# Nanobody variants against Burkholderia TonB

Target, the energy transducer TonB from Burkholderia: MNRPMLMVSAAVLTMLAGAARADAPYVDAREVARCTRLDLRNLAYPAEARRAGQGGEVTVGGVVLPDGTLSDVTVLKSSGHAVLDDAVTAAFKTIHCVADEGAQPIRMKLVANFSLR

Starting nanobody, numbered sequentially along the chain: QVQLVESGGGMVQPGGSLRLSCAASGFTFRNYLMSWVRRAPGKGPEWVSDISGDAFITWYADSVKGRFTISRDNAKNTLYLQMNSLKPEDTALYYCARGGPFGSLPLGHWGQGTQVTVSS

The predicted pose of the binder on its target:
Amino acid sequence: MNRPMLMVSAAVLTMLAGAARADAPYVDAREVARCTRLDLRNLAYPAEARRAGQGGEVTVGGVVLPDGTLSDVTVLKSSGHAVLDDAVTAAFKTIHCVADEGAQPIRMKLVANFSLR
Amino acid sequence: QVQLVESGGGMVQPGGSLRLSCAASGFTFRNYLMSWVRRAPGKGPEWVSDISGDAFITWYADSVKGRFTISRDNAKNTLYLQMNSLKPEDTALYYCARGGPFGSLPLGHWGQGTQVTVSS
């Protein structure tokens, strides 16, 4: 109980501005029109994962910058198997996005389900 | 020549189910990623789901995940979409499409579409 009302108001405004940017939703890569070079036909089930009976869902995210480059690429939700996570991360890094000088940065994701049946 | 023929649309009440089919011919079906795309009245195309050629990898739009299931039968050259827990917002003309495009909605061959209408 040692927070002045004036200090709380200032801190809340600053934190909300930062949090709102940090809380931007991830948009699926298929829905980002300027990102045209995702060819999922080449994403294959890794042989070692198939032999081990490993499957699951992977979510990889990143940020599309106005210059079209990808930054902050990370696994947002792991399948529980690094080999599957790495396959999707590699596919995500092949995405090509067209530069757009007026665009805001876009938080973008790729979600893949691996199922042997 | 590539042909894709969708079927299985219809009218259902909210919470209902439908199964869409897409008969493919004129290409080696098992070699291609296949997609479902929908277009609601007055709106542009919206990607729904993809499936890899060998059927082991699937993708879903957030709006349908957990409710829709994409599948294929490569012996019958047929793509399917099982749609459960249907909502009014699922009302659209549904198309199957060959060859997922680079990064976005499919730009390849499309069928004529099958209408799904969900209304109370």

Every structure and binding outcome described here was computed, and none was measured.

## The CDR2 and CDR3 loops

In round 1, the variant p.Ser52Gln gave a loss in predicted affinity against the starting design, which remained the incumbent, or best design so far. Binder Ser52, in CDR2, had made no consistent contact with the target, and with glutamine there the binder could not be placed reliably. The longer side chain may have lacked room, but no lost contact explained the result.

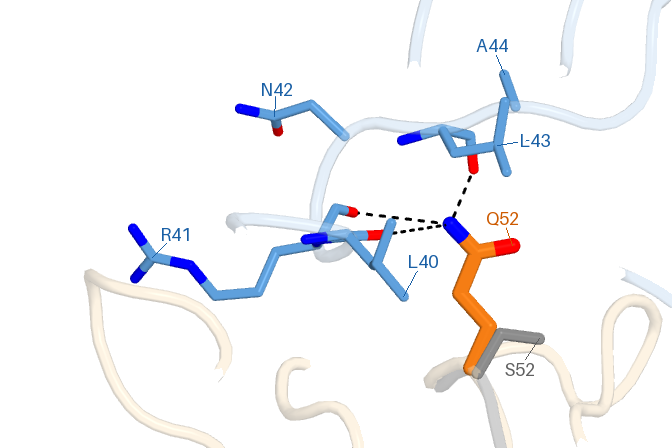
The edit p.Ser52Gln near target residues Leu40 to Ala44, with the old side chain in gray, the new one in orange and the target's residues in blue. In every panel, a dashed line is a polar contact in that particular model; the text goes by what most predictions agree on, which may be fewer bonds.

In round 2, predicted affinity for p.Asp50Tyr + p.Phe102Tyr + p.Gly103Arg was severely compromised. In the incumbent, binder Asp50 formed a salt bridge with target Arg30, binder Phe102 rested against target Asp39, and binder Gly103 grazed target Arg37. The variant had no dependable binding mode and was dropped. Removing an acidic partner from one target arginine while adding positive charge near another was plausibly costly, although no edit was tested alone.

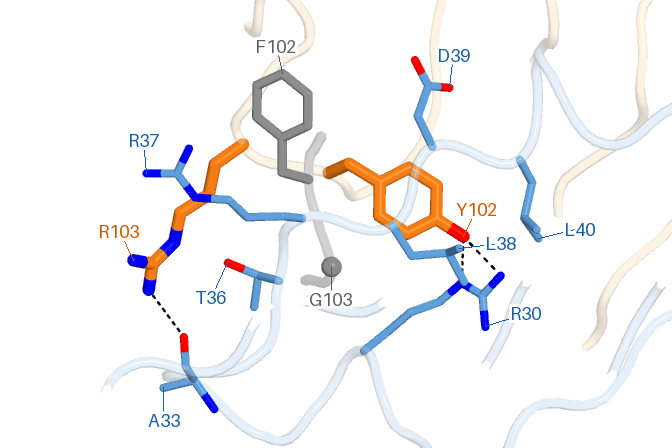
The edits p.Phe102Tyr + p.Gly103Arg with target Arg30, Ala33 and Thr36 to Leu40.

With p.Thr58His + p.Gly103Asp + p.Ser104Asp present in round 3, the binder's hold was predicted to loosen greatly, so the incumbent stayed. Binder Thr58 had shared a backbone hydrogen bond with target Asn113, whereas binder Gly103 barely reached the target and Ser104 had no regular partner. The variant's position was too uncertain to show what became of that bond. Backbone bonds do not directly involve side chains, but a new side chain can disturb the geometry they need, as can replacing a flexible glycine in a nearby loop.

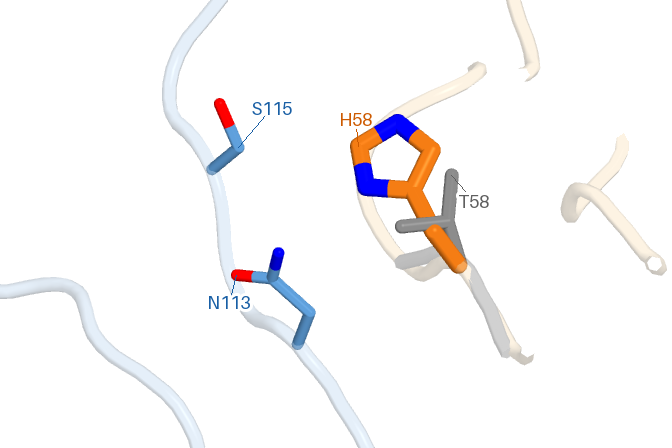
The edit p.Thr58His with target Asn113 and Ser115.

In round 4, p.Ser52Gln + p.Leu105Phe, when placed in the incumbent, seemed unfavorable to predicted binding and was set aside. Neither original binder residue had touched the target consistently, and no convincing complex emerged for the variant. Gln52 alone had produced a similar loss in round 1, so this result said little about Phe105.

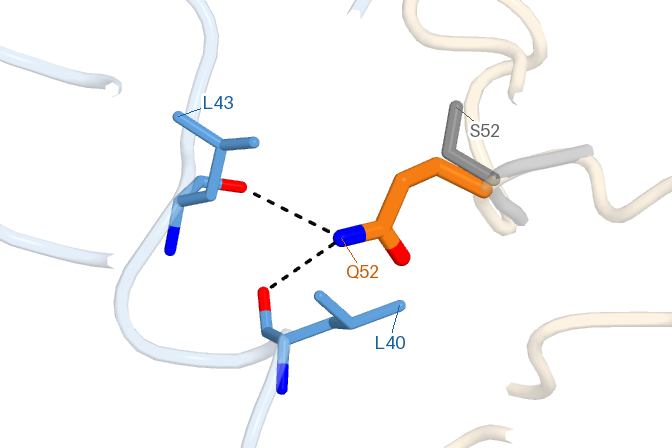
The edit p.Ser52Gln with target Leu40 and Leu43.

For p.Leu105Trp in round 5, predicted affinity came out flat. Binder Leu105 had no stable contact, and tryptophan only brushed target Arg30. The position evidently had room for a large ring, but the added surface found little to lie against. The starting design remained the incumbent.

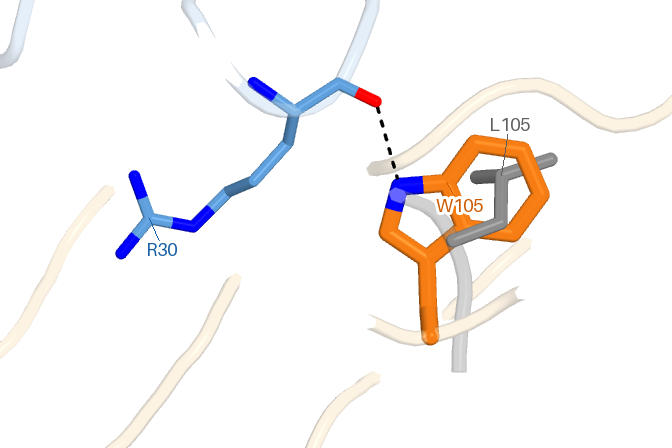
The edit p.Leu105Trp with target Arg30.

## CDR2 along the target's strand

In round 6, predicted binding after p.Ile57Phe was far worse than that of the incumbent, and the edit was rejected. Binder Ile57 had nestled against target Leu43, Ala44 and Phe114, while the phenylalanine variant could not be positioned with confidence. Both side chains are hydrophobic, so shape was the likely issue: this patch appeared to suit a compact, branched group better than a broad, rigid ring.

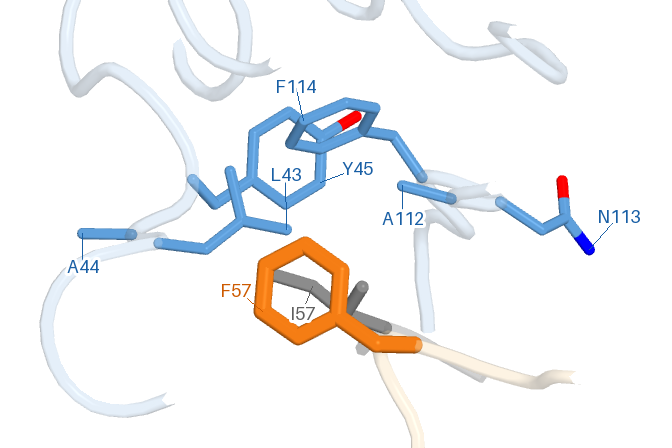
The edit p.Ile57Phe with target Leu43 to Tyr45 and Ala112 to Phe114.

In round 7, the variant p.Phe56Leu + p.Ile57Tyr + p.Trp59Tyr brought a large loss in predicted affinity. Binder Phe56 had lain against target Tyr45 and Leu116. Binder Trp59 had contacted target Leu40 and Ala112 and hydrogen bonded to the backbone of target Val111. The variant yielded no trustworthy arrangement and was dropped. Given round 6, a ring at binder position 57 could have been enough to cause the loss, leaving the other edits unjudged.

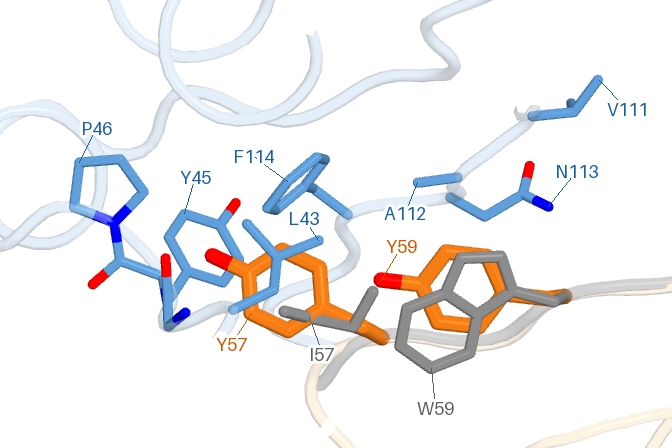
The edits p.Ile57Tyr + p.Trp59Tyr, with the variant laid onto the earlier design's pose, beside target Leu43 to Pro46 and Val111 to Phe114.

In round 8, modelled affinity for p.Ile57Tyr + p.Gly103Tyr + p.Ser104Phe was badly compromised, leaving the incumbent in place. The edits replaced the well-seated binder Ile57 and added bulk at CDR3 positions that had scarcely engaged the target. The variant's contacts could not be resolved. Every variant with an aromatic residue at position 57 had now fared far worse, which pointed to a size or shape limit, though the CDR3 edits may have contributed.

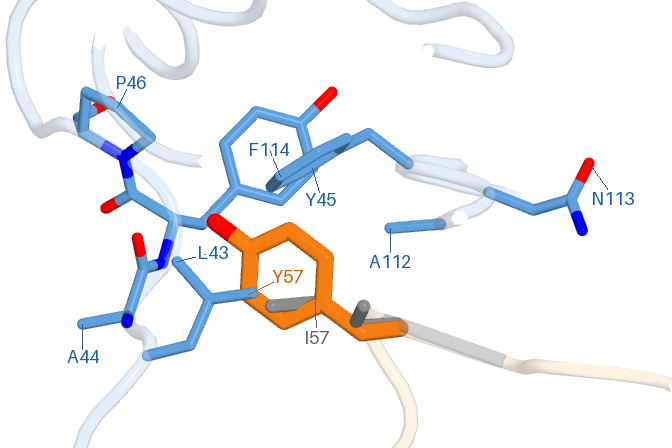
The edit p.Ile57Tyr, with the variant laid onto the earlier design's pose, beside target Leu43 to Pro46 and Ala112 to Phe114.

With p.Phe56Leu + p.Ser104Val present in round 9, the binder's hold was predicted to tighten, and this variant became the incumbent. Binder Leu56 preserved the packing against target Tyr45 and Leu116 and the backbone hydrogen bond with target Ser115. Binder Val104 made a glancing contact with target Leu38. An aromatic ring was thus dispensable at position 56, and leucine may have fitted more easily, but this round did not separate the edits.

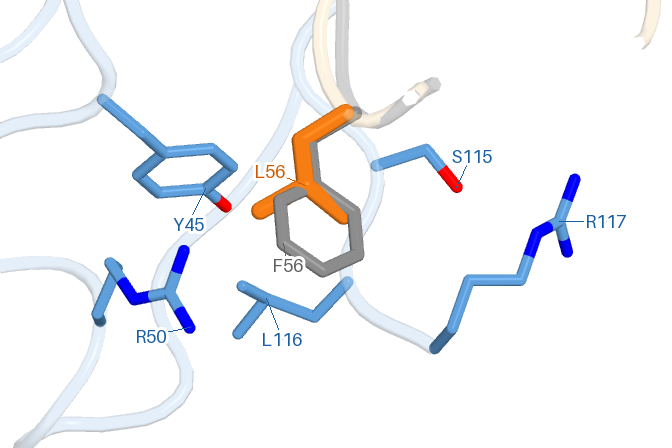
The edit p.Phe56Leu with target Tyr45, Arg50 and Ser115 to Arg117.

In round 10, p.Trp59Ala, when placed in the incumbent, seemed strongly favorable to predicted binding and was carried forward. Binder Trp59 had pressed against target Leu40, Leu43 and Ala112, whereas alanine only skimmed target Arg30 and Val111. A hydrogen bond from the backbone of binder Thr58 to target Asn113 also disappeared. The contacts therefore did not explain the gain. One possibility was that the bulky indole had made its contacts at the cost of crowding, which alanine relieved.

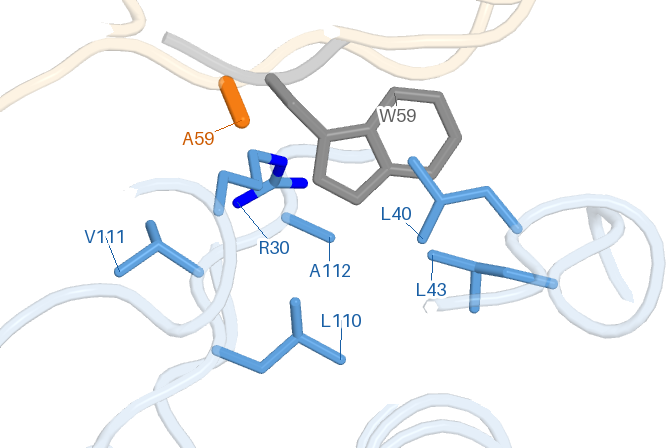
The edit p.Trp59Ala with target Arg30, Leu40, Leu43 and Leu110 to Ala112.

## CDR3, the target's loop and neighboring CDR2 positions

For p.Val104Ser in round 11, computed affinity registered as flat, so the incumbent kept valine. In that design binder Val104 no longer had a persistent contact, and serine only just reached target Thr36. Binder Ala59 settled against target Val111 without evident benefit. This indifference at position 104 suggested that Leu56 had mattered more in round 9, although position 59 had changed in between.

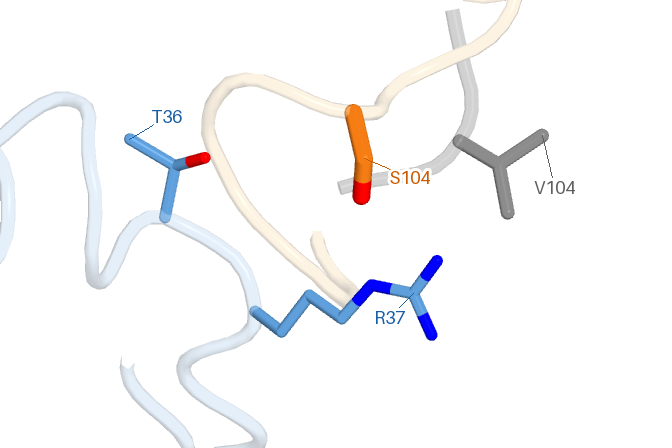
The edit p.Val104Ser, with the old binder laid onto the new pose, beside target Thr36 and Arg37.

In round 12, predicted binding after p.Ala59Phe + p.Val104Ser + p.Leu105Phe was better than that of the incumbent, and all three edits were carried forward. Where alanine had hardly touched, binder Phe59 lay among target Arg30, Leu40, Leu43, Leu110, Val111 and Ala112. Its ring plausibly filled this largely hydrophobic site without the bulk of tryptophan. Binder Thr58 regained its hydrogen bond to target Asn113.

CDR3 engaged more closely too. Binder Phe105, replacing a leucine with no steady partner, packed against target Arg37 and Leu38 and formed a backbone hydrogen bond with the latter. Binder Ser104 met target Leu38 and Leu40, and binder Phe102 added contact with target Arg37. One possible cost was that binder Glu46 came close to the similarly charged target Glu31. The gain could not be assigned to any single edit.

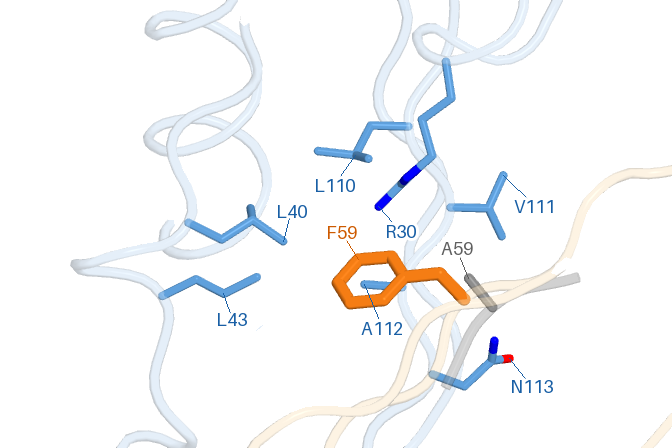
The edit p.Ala59Phe with target Arg30, Leu40, Leu43 and Leu110 to Asn113.

In round 13, the variant p.Phe102Gly + p.Phe105Trp + p.Pro106Thr showed a loss in predicted affinity and was not kept. Binder Phe102 had lain on target Arg37 and Asp39 and made backbone hydrogen bonds with target Leu40 and Arg41, but glycine retained only faint contacts. Binder Trp105 rested on target Arg30 instead of Arg37 and Leu38, and binder Ser104 lost its packing. Binder Thr106 gained a hydrogen bond to target Arg37 and binder Leu33 met target Leu40, apparently too little to offset a loosened CDR3.

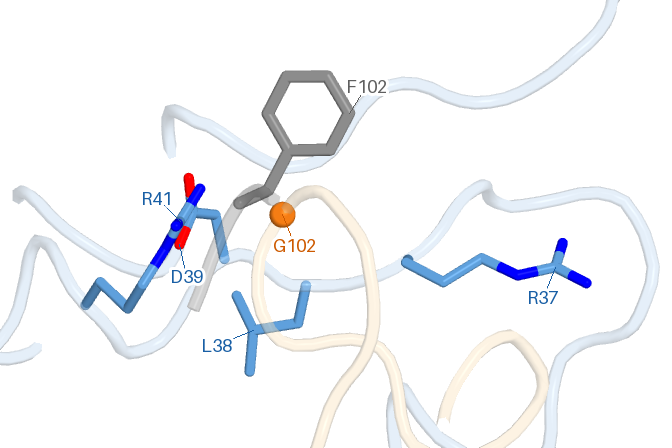
The edit p.Phe102Gly with target Arg37, Leu38, Asp39 and Arg41.

With p.Leu56Ile + p.Phe105Pro present in round 14, the binder's hold was predicted to loosen sharply, and the incumbent stood. Binder Ile56 kept its contacts with target Tyr45 and Ser115 but lost target Leu116. Binder Pro105 made no lasting contact. Proline lacks both an aromatic ring and a backbone NH, which may explain why the packing and the hydrogen bond to target Leu38 vanished together. Binder Phe102 also lost target Asp39 and its bond to target Leu40, and binder Ser104 left target Leu38. Either edit could have contributed to the loss.

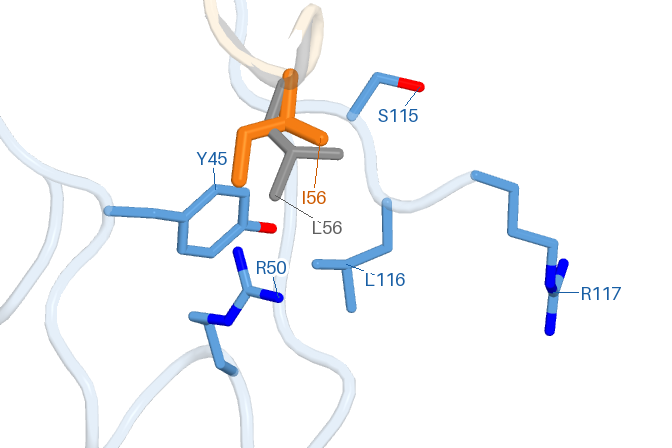
The edit p.Leu56Ile with target Tyr45, Arg50 and Ser115 to Arg117.

In round 15, expected affinity for p.Phe59Trp + p.Phe102Gly was heavily compromised, and neither edit was retained. Binder Trp59 hydrogen bonded to the backbone of target Val111 but gave up packing against that residue and target Leu110. Binder Gly102 only brushed target Thr36 to Leu38. Elsewhere in the binder, Thr58 lost a hydrogen bond to target Asn113 and Ser104 lost its packing. The result agreed with tryptophan being a poor fit in round 10, though removing the Phe102 ring probably added to the loss.

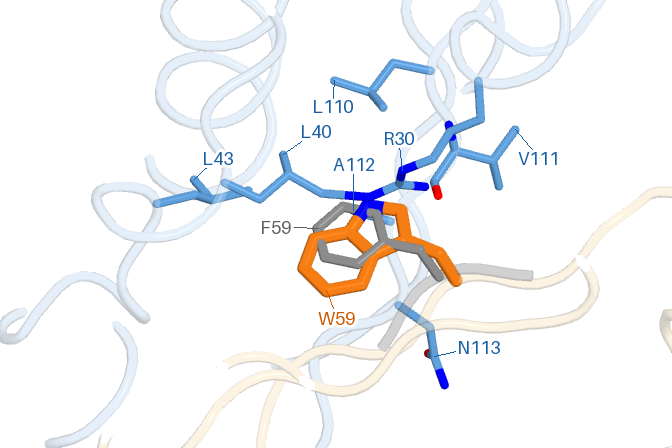
The edit p.Phe59Trp with target Arg30, Leu40, Leu43 and Leu110 to Asn113.

In round 16, p.Phe102Gln + p.Phe105Glu, when placed in the incumbent, seemed unfavorable to predicted binding and was discarded. Both binder rings had rested against target Arg37, and neither polar replacement held a steady contact. Binder Ser104 again left target Leu38 and Leu40, while binder Leu33 met the latter. Glutamate might have paired with the arginine, but no salt bridge appeared, suggesting that packing mattered more than opposite charge at this spot.

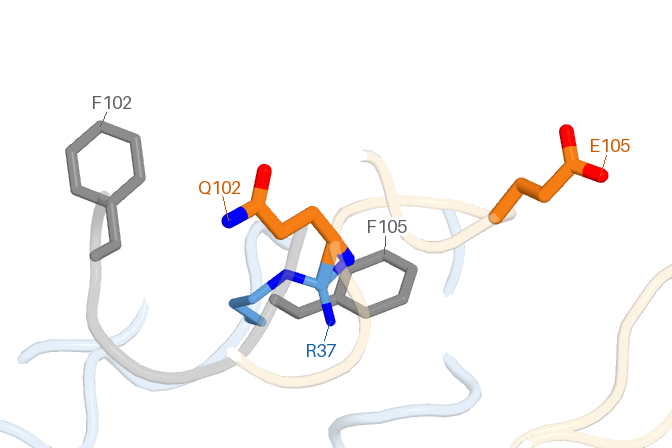
The edits p.Phe102Gln + p.Phe105Glu, with the old binder laid onto the new pose, beside target Arg37.

## The interface as a whole

The best design overall came from round 12 and differed from the start by p.Phe56Leu + p.Trp59Phe + p.Leu105Phe. It was predicted to bind far better than the start, with a confidently modelled interface.

Its sequence: QVQLVESGGGMVQPGGSLRLSCAASGFTFRNYLMSWVRRAPGKGPEWVSDISGDALITFYADSVKGRFTISRDNAKNTLYLQMNSLKPEDTALYYCARGGPFGSFPLGHWGQGTQVTVSS

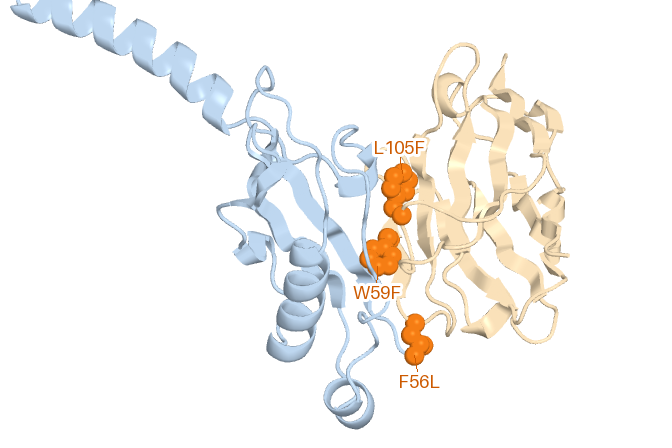
The whole final complex, with the target in pale blue, the binder in pale orange and the side chains that differ from the start as orange spheres.

The predictions favored a CDR2 whose backbone paired with target Ser115 and Asn113 through binder positions 56 and 58, and whose hydrophobic side chains were closely sized to their sites. In the binder, that meant leucine at 56 against target Tyr45 and Leu116, isoleucine at 57 against target Leu43, Ala44 and Phe114, and phenylalanine at 59 between target Leu40, Leu43 and the Leu110 to Ala112 strand.

In CDR3 they favored phenylalanines at 102 and 105, with their rings against the target's loop around Arg37 and their backbones bonded to it, and a small serine sufficed at 104. The best design also retained binder Trp47 against target Asp28 and Arg30, and salt bridges from binder Asp50, Asp62 and Lys65 to target Arg30, Lys109 and Glu57, respectively, although none of these was tested alone.

The predictions disfavored glutamine at binder position 52, aromatic rings at 57 and tryptophan at 59. On the weaker evidence of combined edits, they also argued against replacing Gly103 with a bulky or charged residue, and against trading the rings at 102 and 105 for glycine, proline or polar side chains.